The target, an HTH hxlR-type domain-containing protein from Bacteroidota: MRHTYHDIECCAAKVALDQISGKWKPIIIFHLSAGPRRFSELWREIPRVSKKVMLEQLRQLEAATLVERTVHNGFPPEVTYHLSGKGQQLAPILQQLEQWALTHIEGVVQIS

The starting design, a 64-residue minibinder: SSEEVKRLKKIVEKLEDKVDDLEIVLMNAEALSEENVKRTKKQLKIYQKEFKKYKALYDEAIAQ

Here is the predicted structure of the unmutated complex.
């Protein structure tokens, strides 16, 4: 088995799943699909995530262009996070994955 | 009282929002002027002091 990672790039579904993989990214997208959030609002909605971990997850979602940050004009500045257009298109696909899991996998608990 | 606990919780959460917003702005201060950085740091210290005050009052209130 001598294949490298670049030899396996043909599956677009895997590429998409990699952008949202892990424990926190789908949960963050679900919460932001309900509307914009200040960081601390989002943090209070997602139990057990540390602020340090959530900042890193948000930075990765921004780098993937799925989440955007708005610094609102005025002083003191206010900051909100929201789904990009790309993230808004992905959110209903994730909802379908959630419904599939709720239907076919025993013991799954809806997060929100 | 239950009313006082609810009031303090709202104040603490609003102050937490403000502290975290200013910390995020300072972490990503790509285009802020030196004057705006200084203003933001000063305001952050004010909000942090207020947050600690009201968080302590809230923690005391829920412990009763």

The site on the target combined basic residues (R38, R44, K51, R69), hydrophobic surface around F39, L55 and V79, and a loop carrying F75, P76 and P77. The binder's first helix presented acidic and nonpolar side chains across this surface, while its second helix met the loop. All structures and outcomes here came from structure prediction, and binding was never measured.

## Round 1: A31E

The A31E swap in helix 1 ranked about the same as the start and was not kept. Alanine had no steady partner, and glutamate reached target V71, but that contact apparently added little.

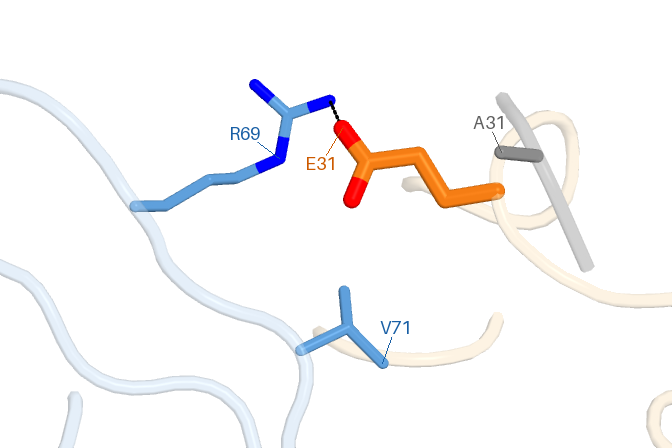
A31E near target R69 and V71, with the old binder overlaid on the new pose: old side chain gray, new orange, target blue. Dashes in these pictures mark polar contacts in a single prediction; the description keeps to bonds found in a majority of the models.

## Round 2: D17N+D21H+I24E+M27F

The calculation strongly disfavored D17N+D21H+I24E+M27F. Binder D17 and D21 had formed salt bridges with target R44 and R38, I24 had rested on target F39 and L55, and M27 on L55. The variant could not be placed reliably; lost charge pairing and an acid facing hydrophobic surface were both plausible causes.

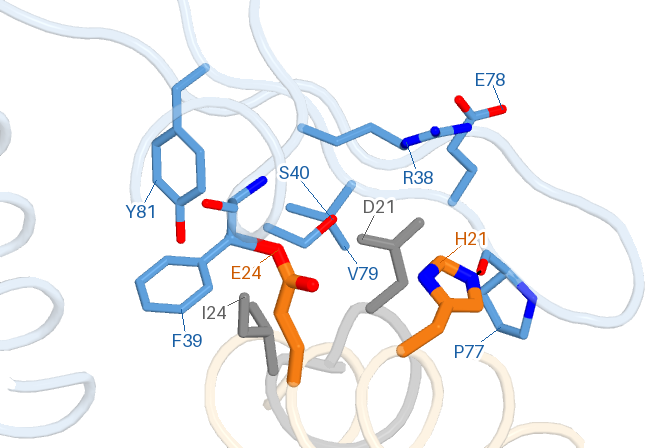
I24E and D21H with target R38, F39, S40 and V79.

## Round 3: R39N

R39N, in helix 2, ranked far worse. Both side chains lay against target F75. Elsewhere, binder D17 gained a salt bridge to target R38 and binder E16 left target S40. These small changes did not explain so large a drop.

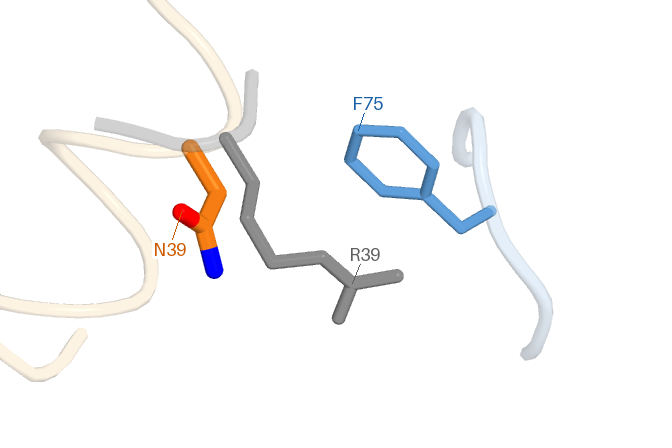
R39N beside target F75.

## Round 4: E13L

With E13L the ranking was essentially unchanged, and the start remained the current lead. Leucine leaned on target R44 as glutamate had, although binder E16 lost touch with target S40. A negative charge seemed dispensable at position 13.

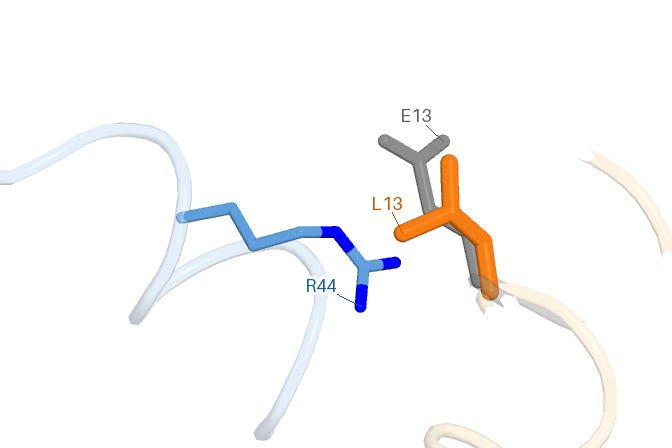
E13L beside target R44.

## Round 5: D21Q

D21Q was strongly disfavored. Glutamine kept the hydrogen bond to the backbone of target V79 and still touched target R38, but a neutral amide could not preserve the salt bridge. The lost charge was the likeliest cause, though the extra length may also have mattered.

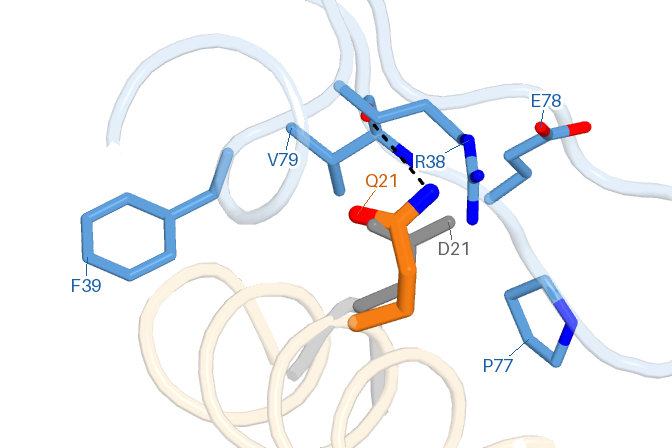
D21Q among target R38, E78 and V79.

## Round 6: E13L+E16Q+N28L+T40K

Together, E13L+E16Q+N28L+T40K ranked far worse, yielding no trustworthy complex. Binder E16 had paired with target R44 and K51, and N28 had touched target R69. Since E13L alone was tolerated, suspicion fell on the other swaps or their combination.

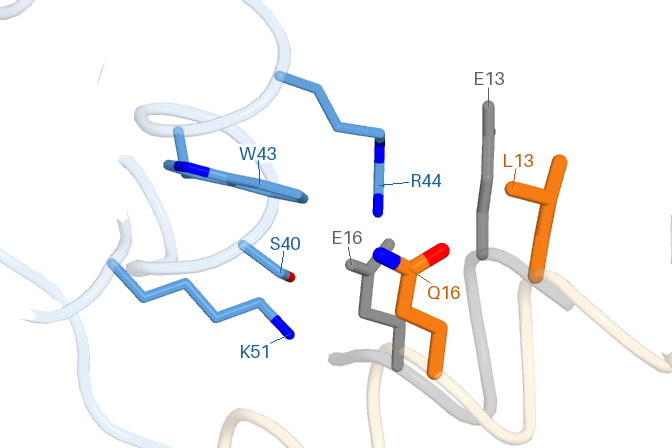
E16Q and E13L with target S40, W43, R44 and K51.

## Round 7: I24V

I24V ranked better and became the current lead. Isoleucine had contacted target F39 and L55; valine kept F39 and met V79 as the binder shifted. Binder D17 gave up its contact with target R38 and a hydrogen bond to S40, settling against S40 and R44, while binder D20 nestled against target K51. The smaller side chain probably let helix 1 seat more comfortably.

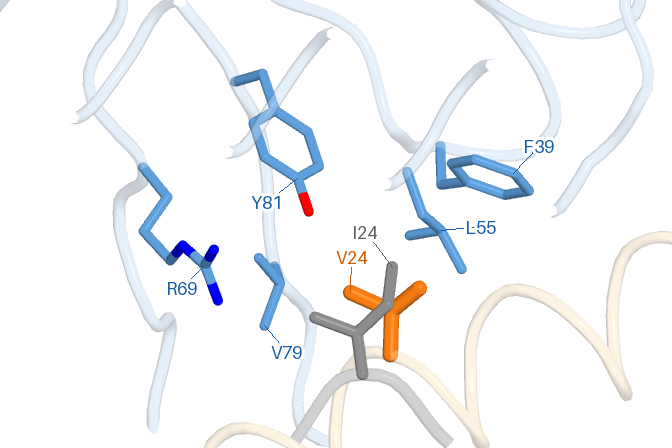
I24V among target F39, L55, V79 and Y81.

## Round 8: D20F

The calculation disfavored D20F relative to the new lead. The ring stayed against target F39 and K51 and reached L55, but the salt bridge to K51 was gone. Added hydrophobic contact apparently did not repay that loss.

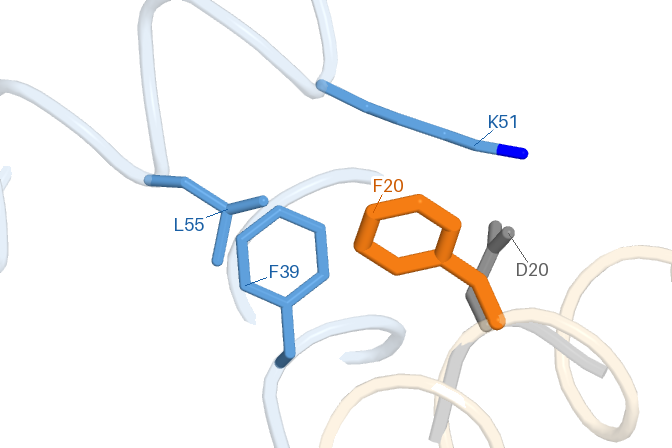
D20F with target F39, K51 and L55.

## Round 9: E13G+D17N+L22F+A31F

E13G+D17N+L22F+A31F ranked worse. At target R44, glycine kept only the backbone hydrogen bond, and asparagine replaced a salt bridge with a hydrogen bond. Binder F22 merely grazed target P76, and F31 met target V71 as alanine now did. A poorer fit around R44 was plausible, but no swap was isolated.

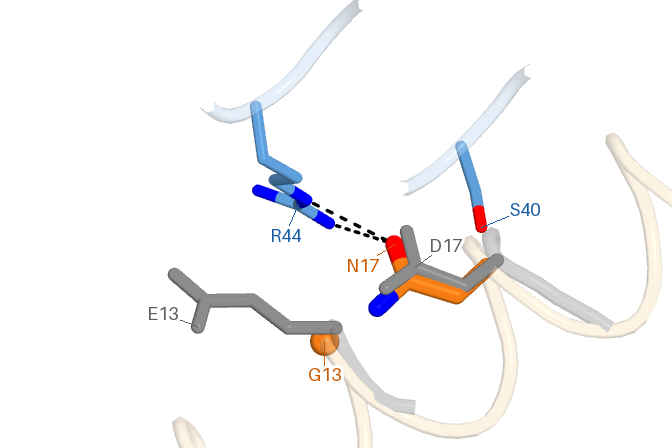
D17N and E13G beside target S40 and R44.

## Round 10: V25G+M27F+A31Y+L32F

The set V25G+M27F+A31Y+L32F was heavily disfavored. Binder V25 had sat against target P77 and E78, whereas glycine hardly reached the surface. The aromatic side chains found no new partners, and binder N36 lost its hydrogen bond to the backbone of target N73. The fit along the target loop may have suffered.

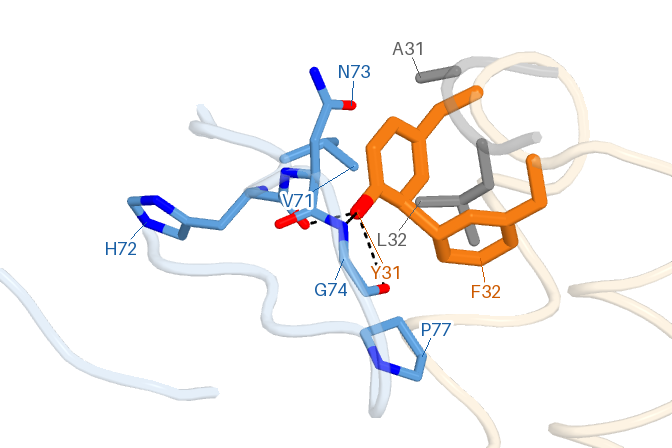
L32F and A31Y with target V71, N73 and P77.

## Round 11: E3A+N28H+A31E+Q43L

The calculation favored E3A+N28H+A31E+Q43L, and all four swaps joined I24V in the current lead. Binder H28 retained the hydrogen bond to target R69 and lay against it instead of V71 and V79. Binder E31 formed a salt bridge with that arginine, which it had not done in round 1.

In helix 2, L43 covered target F75 and P76, a natural match for leucine, where glutamine had by then no steady contact. Binder position 3 stayed off the interface. The credit could not be divided among the swaps.

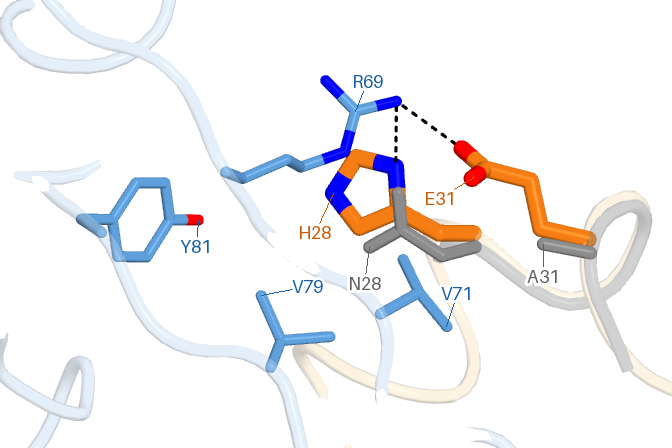
N28H and A31E with target R69, V71, V79 and Y81.

## Round 12: E13R+E16D+M27S+E31F

Against this lead, E13R+E16D+M27S+E31F ranked worse. Binder D16 preserved the salt bridges to target R44 and K51, but R13 brought positive charge close to R44. Serine lost contact with target L55, and phenylalanine gave up the salt bridge to target R69. Any of these could have contributed.

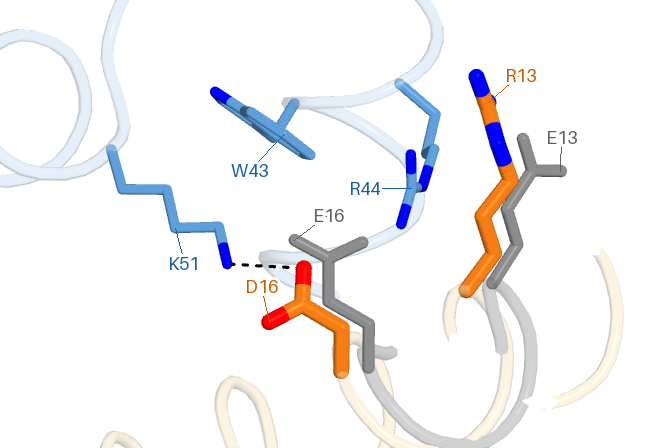
E16D and E13R near target W43, R44 and K51.

## Round 13: D21W+V25I+H28Q+E31W

D21W+V25I+H28Q+E31W ranked far worse, and its placement on the target was uncertain. Binder D21 had engaged target R38 and S40, and E31 had paired with target R69. Replacing both acids with bulky tryptophans probably cost charge pairing and crowded the interface.

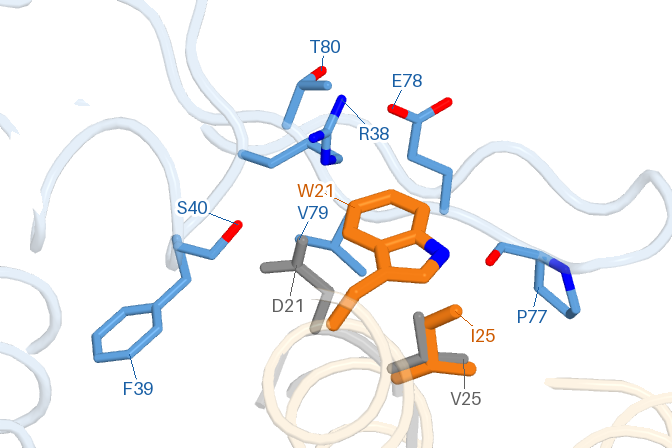
D21W and V25I, overlaid on the earlier pose, with target R38, S40, P77 and V79.

## Round 14: E16I

The single swap E16I was disfavored. Glutamate had bridged target R44 and K51, while isoleucine only brushed K51. This argued for a carboxylate between those basic side chains.

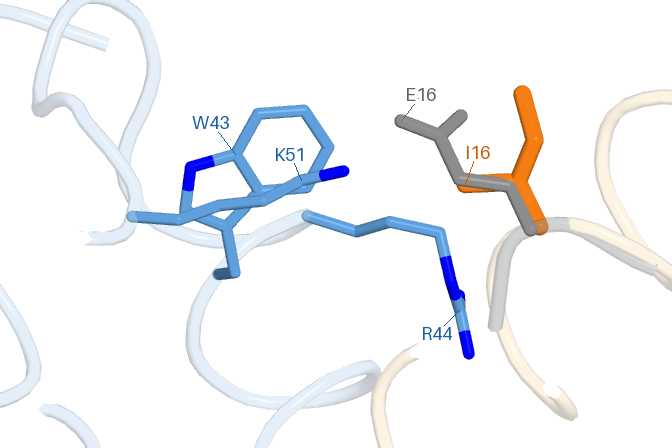
E16I near target W43, R44 and K51.

## Round 15: V24L

V24L ranked worse. Leucine touched target F39, V79 and Y81, just as valine had, but binder D20 came away from F39. With isoleucine also ranking below valine, this spot seemed to suit a compact side chain.

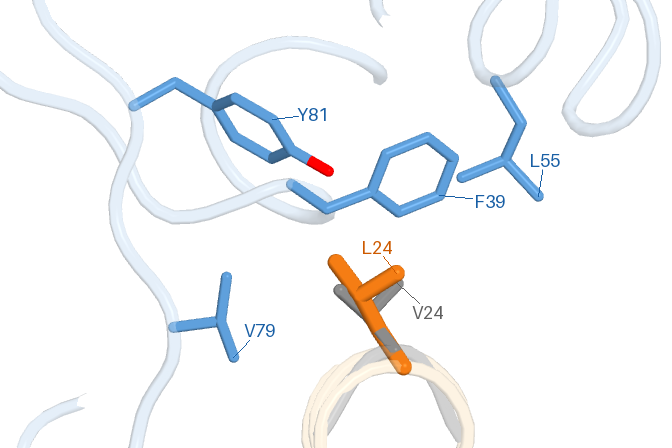
V24L among target F39, L55, V79 and Y81.

## Round 16: E16Y+D17W+D21H+M27Y

The calculation strongly disfavored E16Y+D17W+D21H+M27Y and gave no dependable arrangement to inspect. Rings replaced the acids that had paired with target R38, R44 and K51, as well as the methionine on target L55. Both lost charge and added bulk were likely liabilities.

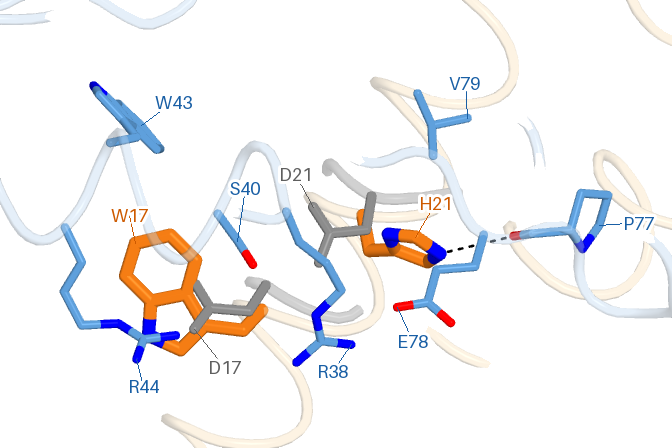
D21H and D17W with target R38, S40, R44 and V79.

## Round 17: V25E

On its own, V25E ranked far worse. Glutamate still touched target P77 and V79 and hydrogen bonded to the V79 backbone, but left E78. Binder V24, E31 and N36 lost contacts with target V79, V71 and N73, respectively. A charge on this largely nonpolar patch, close to an acidic residue, probably cost more than the hydrogen bond returned.

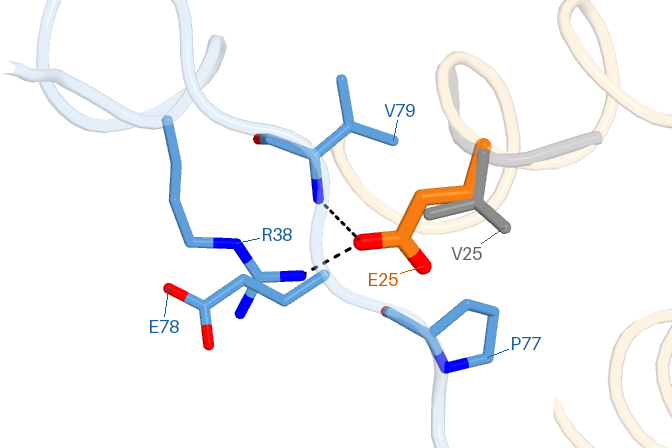
V25E with target R38, P77, E78 and V79.

## Round 18: E13R+E16T+S33Y+T40L

E13R+E16T+S33Y+T40L was strongly disfavored. Threonine lost the salt bridges to target R44 and K51, arginine put a like charge beside R44, and neither binder Y33 nor L40 found a steady partner. The binder also shifted, perhaps because its charges matched this basic patch less well.

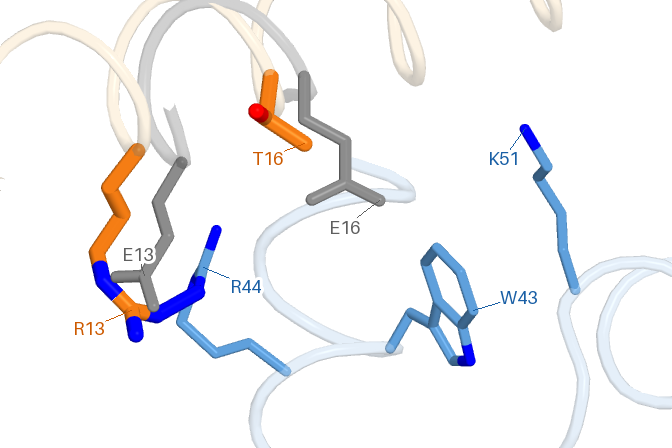
E13R and E16T near target W43, R44 and K51.

## The resulting design

The best design came from round 11 and carried E3A+I24V+N28H+A31E+Q43L: SSAEVKRLKKIVEKLEDKVDDLEVVLMHAEELSEENVKRTKKLLKIYQKEFKKYKALYDEAIAQ

It ranked far better than the start, with a confidently predicted interface.

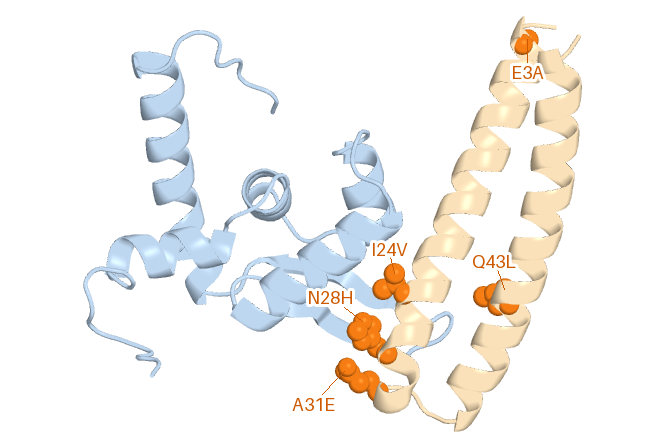
The final complex, with the target pale blue, the binder pale orange and side chains changed from the start as orange spheres.

## What this target wants

The predictions favored an acidic stripe along binder helix 1: E16 facing target R44 and K51, D17 facing R44, D20 facing K51, and D21 facing R38 and S40. Single swaps supported the acids at 16, 20 and especially 21; the evidence for 17 came only from combinations.

Next to that stripe, they favored compact nonpolar side chains, with binder V24 on target F39, V79 and Y81, and binder V25 on target P77 through V79. Binder R39, against target F75, was much preferred to asparagine. Binder H28 and E31 at target R69, and L43 on target F75 and P76, were favored as part of a group.

The changes to avoid, on these predictions, were neutralizing the acidic stripe, enlarging position 24 and placing an acid at 25. Arginine at 13 and clusters of new aromatic residues appeared only in disfavored combinations, so they also deserve caution.